The target is a GDSL-type esterase/lipase family protein from Actinomycetes, possibly a single domain of it.

Target sequence: MDPAPFLRGGLAGGRIAEEFRAKLPHDTWHTAAIPAGMRLELASRAEAVVLVIETATRNPLAAPTMPDSVSVWCEDERVALLPVSESGGAVTVPLRPDGKTYIVHLPEALGARPTALVPLGGGITPAAQGPRWLAYGDSITQGWSASDPGLTYPAVVARGLALDVWNLGFAGAARGEIAVAQQIAMLEADIISLAFGTNNWTTIPTGPAHLAGILADFVAVVRSGQPRTPILVVGPIVRPEAEQTPNPIGATLATLRAALSAEANRLASADPALAFVDGGRMVTPAQLTDGIHPDDEGHRAMAESVGPALAGLLAAASG

Starting minibinder: KRELTDKEKYYIYYILADELYKILRDKAEEKGLDRIEVAAALQDYISSDDYPKFVDEVIDELFG

Structure prediction before any mutation:
């Protein structure tokens, strides 16, 4: 059967539409080719499904901790982890005929594309789609240092809240690209999160006033197409090296986080559907594999802060 | 005649971008320009091959 009705997590052609290619920095466009968070979601009345996968040349920009495997989840439990050959092929996904939703994460580095589904011992149907969450961010949102695509903080939150998350995390990037805001403004969304700022200390050294202006401009563009959609601004998590160390233009990460907080609060004073959550205490330094990227426990810790904040905004929007 | 270190050039590169963004964004509406269009154009320019050349010209003018 055709896999397309089961696909979740992005556009058919990728995370950023081709029309925005000319307006993006090279690094953002190239990391957009990683299918972060792309998955199948199915309701099972079957004992298994044979998943046929085509692969592409290994993408060196994929998070190095992600397995070359299909990762199968049901109700916050990984029920299978199934290797995929670099040449592709068939993988038999174990299911139960219990009517529950199974999430089938695809291997990200292999550019895995499902081409067929063959149910065994019963049928499968596409899972009901929950509210759509567009999660904009950097490498941390993309899932760096998580051991499984189901263990990234966006995936953890999405399972807990039954959200249809689209992972818009861009490793080494996420500098408030106006073209990404334009795509977000054009997509259907029930809730949006904006998690950036850490790369403004290192790869794109940015001053506090400039970063505040970037946030304001990004939000203004999103609001041009998303006038009432809840927005959660997520301040950068702790980065011990950067907290009190000035970048090349004199800003510390602590001052950049404070600038984002102040600007988000200013925007929220005129926008009741916009909120800020402080990222600085979401994880501990011990939960960072390299002083930057959270491990599995760190991603769970982020989810414990981001999840309730998103739930609160969604509840307020429906009231 | 003083040759700048790589660190000094890197500082000028980013502080100039930071100040251009502030000045041009804050002045856009006063000059009848759309602030978002100015911000997008500046992001595009700073990310282009032309911006390093411009910064090199400024450095040569000031320190050459």
């Amino acid at each position: 059967m055709d896999p397309a009705p089961f696909l979740r997590g992005g556009l058919a052609g990728g995370r950023i539409a081709e029309e925005f290619r000319a307006k993006l920095p090279h690094d953002t466009w190239h990391t957009a080719a990683i299918p972060a968070g792309m998955r199948l979601e199915l309701a099972s009345r079957a004992e298994a499904v044979v998943l046929v996968i085509e692969t592409a040349t290994r993408n060196p920009l994929a998070a190095p901790t992600m397995p070359d495997s299909v990762s199968v989840w049901c109700e916050d439990e990984r029920v299978a982890l199934l290797p995929v050959s670099e040449s592709g092929g068939a993988v038999t996904v174990p299911l139960r005929p219990d009517g529950k939703t199974y999430i089938v994460h695809l291997p990200e580095a292999l550019g895995a594309r499902p081409t067929a589904l063959v149910p065994l011992g019963g049928g499968i149907t596409p899972a009901a789609q929950g509210p759509r969450w567009l999660a904009y961010g950097d490498s941390i949102t993309q899932g760096w240092s998580a051991s499984d695509p189901g263990l990234t903080y966006p995936a953890v939150v999405a399972r807990g809240l039954a959200l249809d998350v689209w992972n818009l995390g861009f490793a080494g990037a996420a500098r408030g690209e106006i073209a990404v805001a334009q795509q977000i403004a054009m997509l259907e969304a029930d809730i949006i999160s904006l998690a950036f700022g850490t790369n403004n200390w290192t790869t794109i050294p940015t001053g506090p006033a400039h970063l505040a202006g970037i946030l304001a401009d990004f939000v203004a563009v999103v609001r041009s197409g998303q006038p009432r959609t809840p927005i959660l601004v997520v301040g950068p998590i702790v980065r011990p090296e950067a907290e009190q160390t000035p970048n090349p233009i004199g800003a510390t990460l602590a001052t950049l986080r404070a600038a984002l907080s102040a600007e988000a609060n200013r925007l929220a004073s005129a926008d009741p559907a916009l909120a800020f959550v402080d990222g600085g205490r979401m994880v501990t330094p011990a939960q960072l594999t390299d002083g930057i990227h959270p491990d599995d426990e760190g991603h769970r810790a982020m989810a414990e802060s981001v999840g309730p904040a998103l739930a609160g905004l969604l509840a307020a929007a429906s009231g | 005649k003083r040759e700048l270190t790589d660190k000094e050039k890197y500082y000028i590169y980013y502080i100039l971008a930071d100040e251009l963004y502030k000045i041009l964004r804050d002045k856009a509406e006063e000059k009848g320009l759309d602030r978002i269009e100015v911000a997008a154009a500046l992001q595009d320019y700073i990310s282009s091959d032309d911006y390093p050349k411009f910064v090199d010209e400024v450095i040569d003018e000031l320190f050459g």

All structures and binding effects here are computed predictions, not experimental measurements.

Problem. The binder's Ala40, in helix 2, rests against the target's Ile178. What does the mutation A40S do?

Solution. Predicted affinity rises, and this variant becomes the incumbent, the best design so far. Serine keeps the Ile178 contact and is probably small enough to fit, but the contacts do not explain the gain.

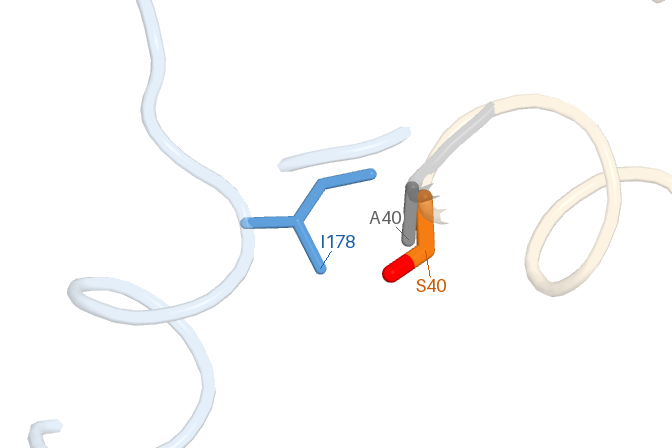
A40S beside the target's Ile178, with the old side chain gray, the new one orange and target residues blue. The close-ups each come from a single predicted structure, whose polar contacts are dashed; the text follows the consensus of the predictions, so the two can differ.

Problem. Tyr11, in binder helix 1, leans on the target's loop residue Ile249. How does Y11K compare with the incumbent?

Solution. Predicted affinity falls sharply. Lysine loses Ile249 and only grazes the target's Pro248. A flexible, charged chain probably covers this nonpolar patch less well than a ring.

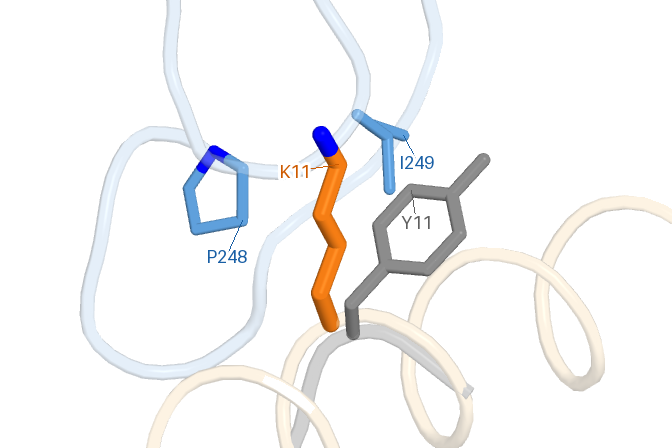
Y11K near the target's Pro248 and Ile249.

Problem. Ser47, in binder helix 2, touches the target's loop residue Pro25. What follows from S47M?

Solution. Predicted affinity falls. Methionine reaches the target's Arg175 as well as Pro25, and binder Lys22 meets target Ala209, but binder Gln43 no longer nestles against target Ile178. The longer side chain may disturb its neighbour one turn away.

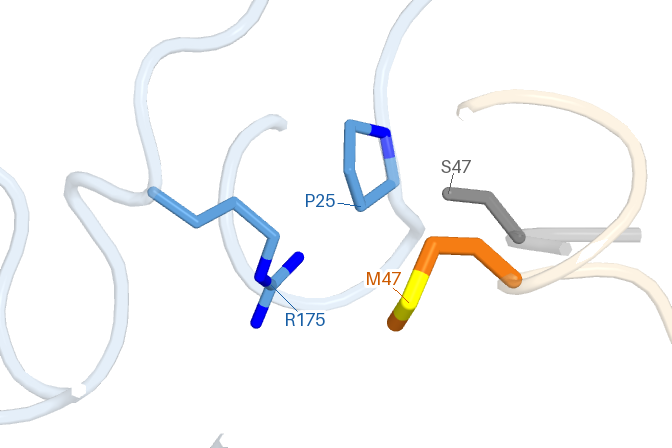
S47M with the target's Pro25 and Arg175.

Problem. Y11F removes the hydroxyl from the binder ring that contacts the target's Ile249. Does it matter?

Solution. The result is a fall in predicted affinity. Phenylalanine still meets Ile249, yet binder Tyr21 loses its hydrogen bonds to the backbone of target Gly213 and Ile214. Helix 1 may settle differently, though the hydroxyl's role is unclear.

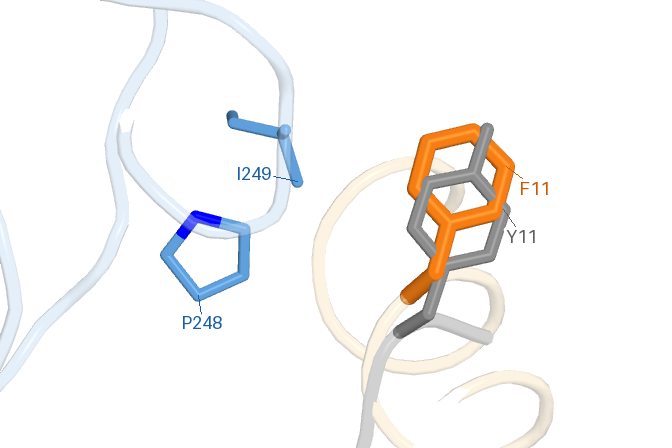
Y11F beside the target's Pro248 and Ile249.

Problem. Binder Tyr11 touches target Ile249, while Ile36, in helix 2, lies against the target's helical Asp217 and Val221. What about Y11K+I36L?

Solution. Predicted affinity falls steeply, and the binder cannot be placed reliably. Y11K was already costly alone, so this round says little about leucine at 36.

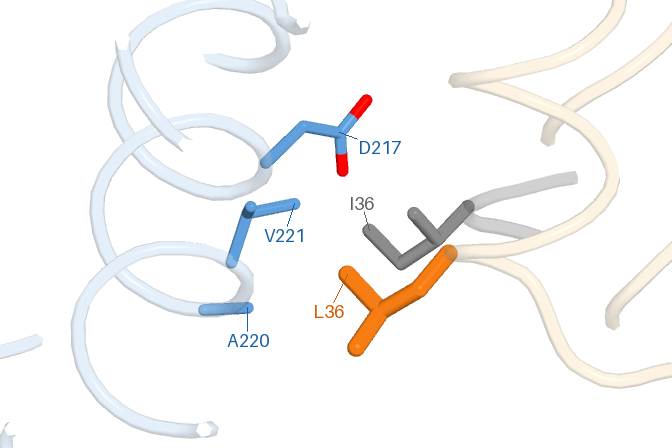
I36L with the target's Asp217, Ala220 and Val221.

Problem. In binder helix 1, Tyr21 covers the target's helical His210, Gly213 and Ile214, hydrogen-bonding to the Gly213 and Ile214 backbone and to Asp217. Binder Lys22 touches His210. How does Y21T+K22L fare?

Solution. There is a large fall in predicted affinity. Thr21 retains only His210, and Leu22 contacts target Ala209. Losing the broad ring is a plausible cause, but the two mutations cannot be separated.

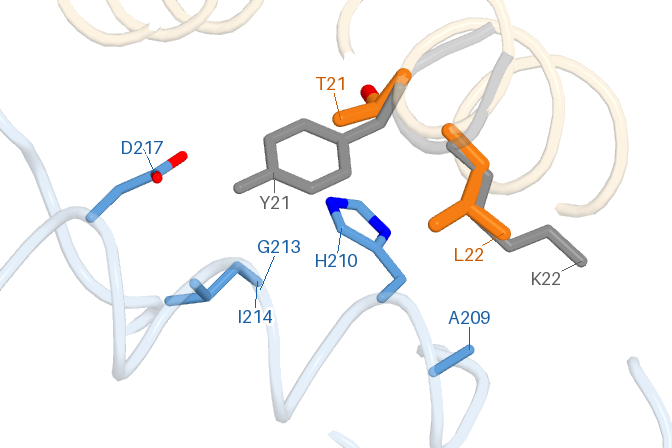
Y21T+K22L with the target's Ala209, His210, Gly213, Ile214 and Asp217.

Problem. In binder helix 2, Leu42 has no lasting target contact, and Ser47 touches target Pro25. What does L42Y+S47M do?

Solution. Predicted affinity rises greatly, and both mutations join A40S in the new incumbent. Tyr42 reaches the target's His210, while Met47 lies along its Lys23, Leu24 and Pro25. Binder Arg35, Ile36 and Ala39 gain contacts with target Asp217, Ala220 and Ile178, respectively. Binder Tyr11 lets go of Ile249, and Tyr21 of Ile214.

Since S47M alone was unfavorable, L42Y makes the difference, perhaps because its ring bridges a gap to His210 and reseats helix 2. Whether methionine now helps is untested.

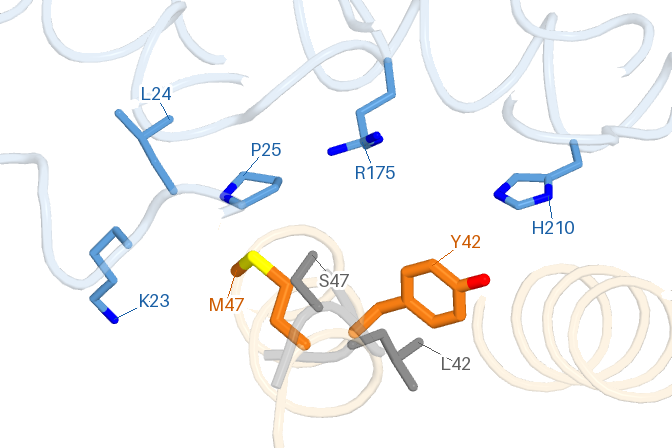
L42Y+S47M with the target's Lys23, Leu24, Pro25, Arg175 and His210.

Problem. Lys27, in binder helix 1, makes no persistent contact with the target. What is the effect of K27L?

Solution. Predicted affinity holds about level, and the incumbent stays. Leucine also stays clear of the target, which probably explains the indifference. Binder Arg35 loses its close fit against target Asp217, and Ala39 its contact with Ile178, at no evident cost.

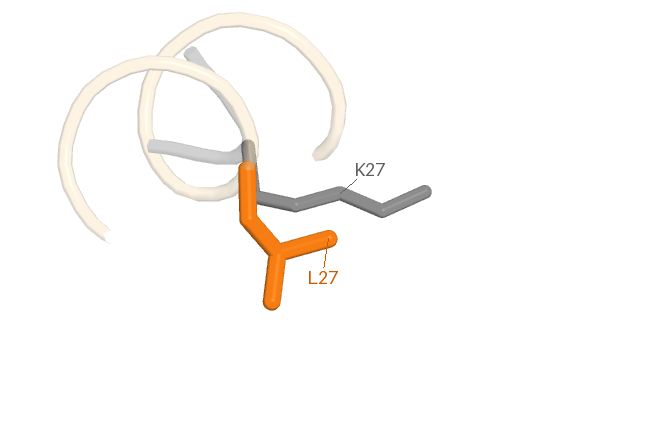
K27L, with no target residue near enough to draw.

Problem. Arg35, in binder helix 2, lies against the target's Asp217 and forms a salt bridge with it. What happens with R35H?

Solution. Predicted affinity falls. His35 makes no sustained target contact. Binder Ile36 picks up Asp217, while Ala39 loses target Ile178. Shorter and mostly uncharged, histidine probably cannot replace arginine opposite a carboxylate.

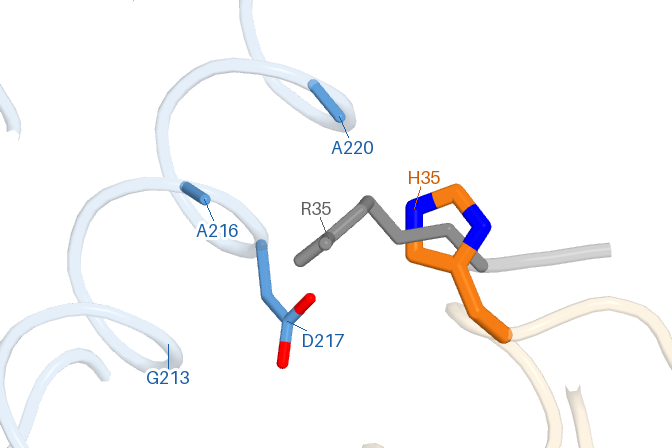
R35H near the target's Gly213, Ala216, Asp217 and Ala220.

Problem. Arg25, in binder helix 1, formed a salt bridge with target Asp217 in the starting design but only brushes Ala209 in the incumbent. How does R25Y compare?

Solution. This mutation brings a steep fall in predicted affinity. Tyr25 hydrogen-bonds to Asp217, but binder Tyr21 loses its hold on target Gly213, and binder Asp18 its snug fit against His210. The ring may crowd helix 1 out of position, and losing a positive charge near Asp217 may also count.

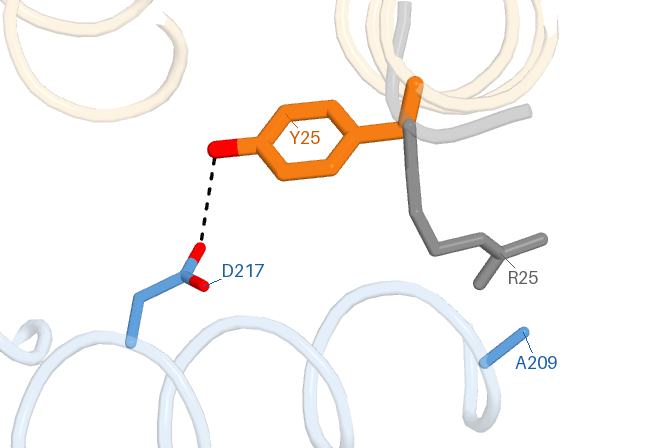
R25Y with the target's Ala209 and Asp217.

Problem. Binder Tyr21 covers target His210 and Gly213, hydrogen-bonding to the Gly213 backbone and to Asp217. In helix 2, Gln43 touches target Ile178 and hydrogen-bonds to the backbone of Gly176 and Ile178. What comes of Y21W+Q43F?

Solution. Predicted affinity falls a long way, and no dependable binding arrangement emerges. Phenylalanine cannot make glutamine's hydrogen bonds, and tryptophan is bulkier than tyrosine. This round alone cannot say which matters.

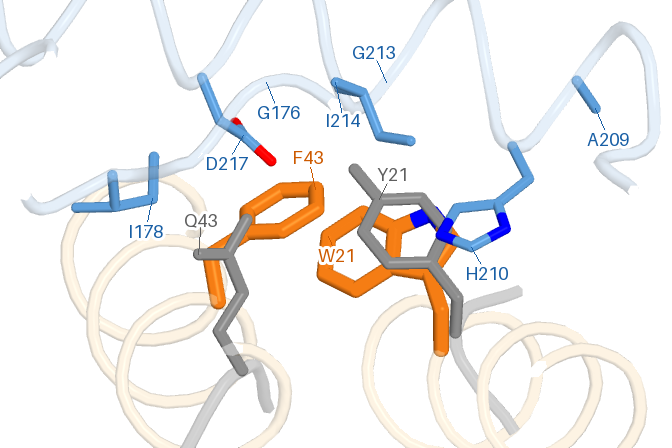
Y21W+Q43F with the target's Gly176, Ile178, Ala209, His210, Gly213, Ile214 and Asp217.

Problem. Tyr14, in binder helix 1, rests on the target's loop residues Ile204 and Pro205, and binder Arg35 pairs with target Asp217. What does Y14E+R35G do?

Solution. Predicted affinity falls heavily, leaving the binder's placement uncertain. Glutamate would put a charge against a nonpolar patch, while glycine removes the salt bridge and may loosen helix 2. Either or both could be responsible.

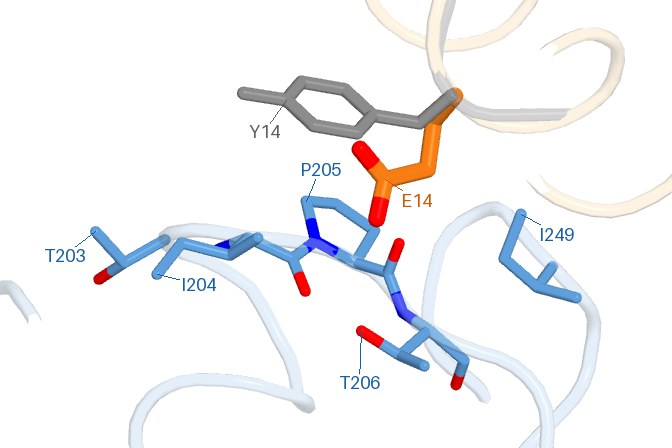
Y14E, with the variant laid onto the earlier design's pose, beside the target's Thr203, Ile204, Pro205, Thr206 and Ile249.

Problem. Binder Ser40 lightly touches target Ile178 and Gln182, while Gln43 hydrogen-bonds to the backbone of target Gly176 and Ile178. How does S40W+Q43T fare?

Solution. Again predicted affinity falls sharply, with no trustworthy model of the complex. Tryptophan may be too large for the space, and threonine too short to reach the backbone. Neither effect is isolated.

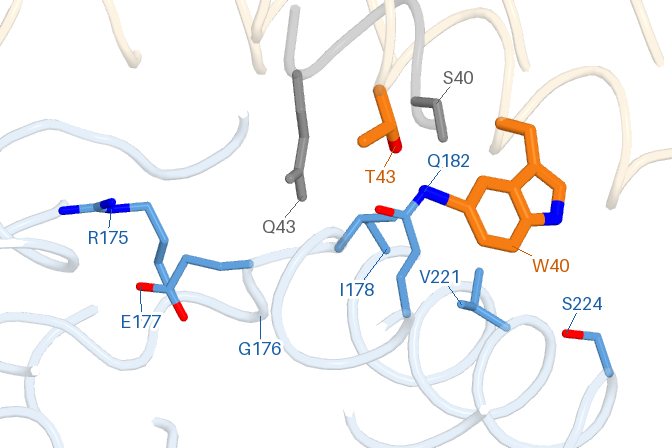
S40W+Q43T with the target's Arg175, Gly176, Glu177, Ile178, Gln182, Val221 and Ser224.

Problem. Binder Tyr21 contacts target His210 and Gly213, with hydrogen bonds to Gly213 and Asp217. What does Y21W do alone?

Solution. Predicted affinity is essentially unchanged, and the incumbent remains. Trp21 spreads over target Ala209, His210 and Gly213 without those hydrogen bonds. Binder Ile36 gains Asp217, while Asp18, Arg35 and Ala39 lose some packing. A broad aromatic face thus seems sufficient at 21. This also points to Q43F, alone or in combination, as the trouble in Y21W+Q43F.

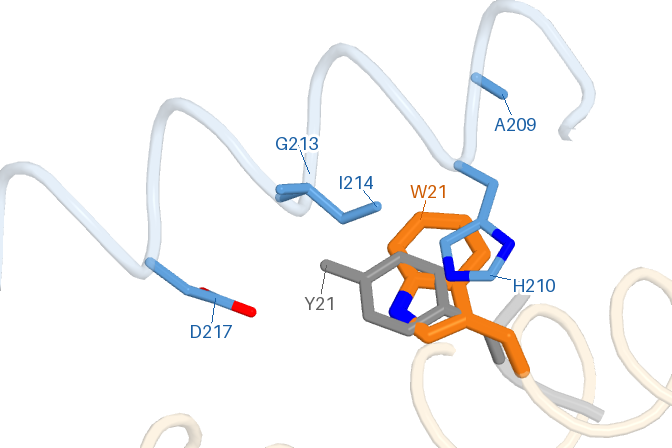
Y21W with the target's Ala209, His210, Gly213, Ile214 and Asp217.

Problem. Binder Tyr11 now rests on target Pro248, and Arg35 forms its salt bridge with target Asp217. What follows from Y11H+R35H?

Solution. Predicted affinity falls. His11 keeps the Pro248 contact, but His35 loses Asp217, and the other contacts shift as they did with R35H alone. The missing salt bridge could account for the fall, leaving histidine's effect at 11 unresolved.

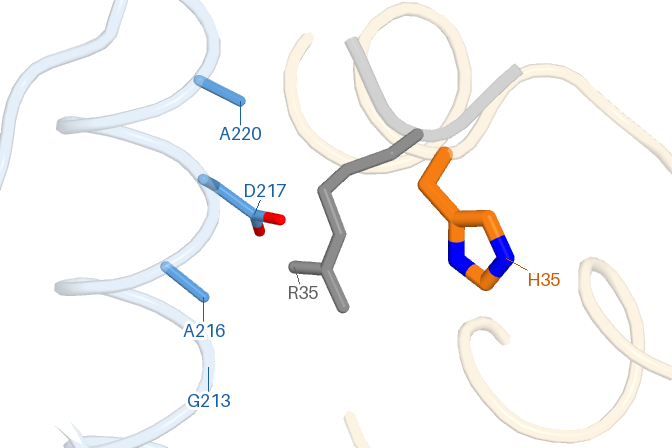
R35H near the target's Gly213, Ala216, Asp217 and Ala220.

The best design overall is the incumbent carrying A40S+L42Y+S47M. Its predicted affinity is far above the starting design's, and its interface is modelled with confidence.

Final sequence: KRELTDKEKYYIYYILADELYKILRDKAEEKGLDRIEVASAYQDYIMSDDYPKFVDEVIDELFG

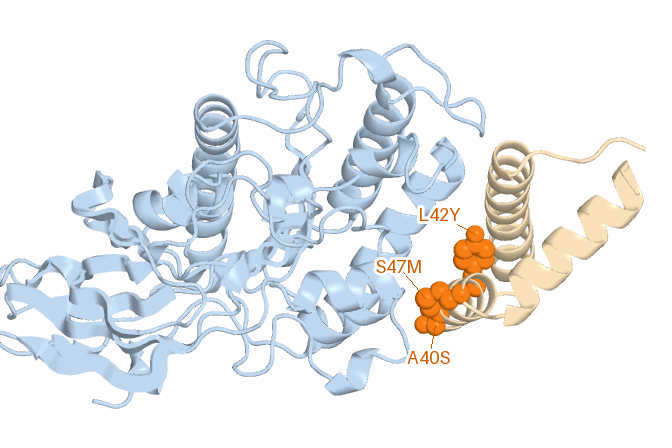
The whole final complex, with the target pale blue, the binder pale orange and the side chains that differ from the start as orange spheres.

Against this target, the predictions favor aromatic side chains along binder helix 1. Tyr10 and Tyr14 cover the target loop around Pro205, and Tyr11 meets Pro248, with tyrosine preferred at 11 over phenylalanine and especially lysine. Position 21 accepts tyrosine or tryptophan over target His210 and Gly213. Binder Ile15 touches target Ile249, and Asp18 hydrogen-bonds to His210 and the Gly207 backbone, though neither was varied.

On helix 2, the predictions favor Arg35 opposite target Asp217, a small serine at 40, and Gln43 to reach the backbone of Gly176 and Ile178. They also favor Tyr42 against His210, paired with Met47 along the target's Lys23 to Pro25, where binder Asp44 forms a salt bridge with Lys23.

They disfavor histidine at 35, tyrosine at 25, and Met47 without Tyr42. Shrinking position 21, adding charge at 14, enlarging 40 and replacing Gln43 also look risky, although that evidence comes only from paired mutations.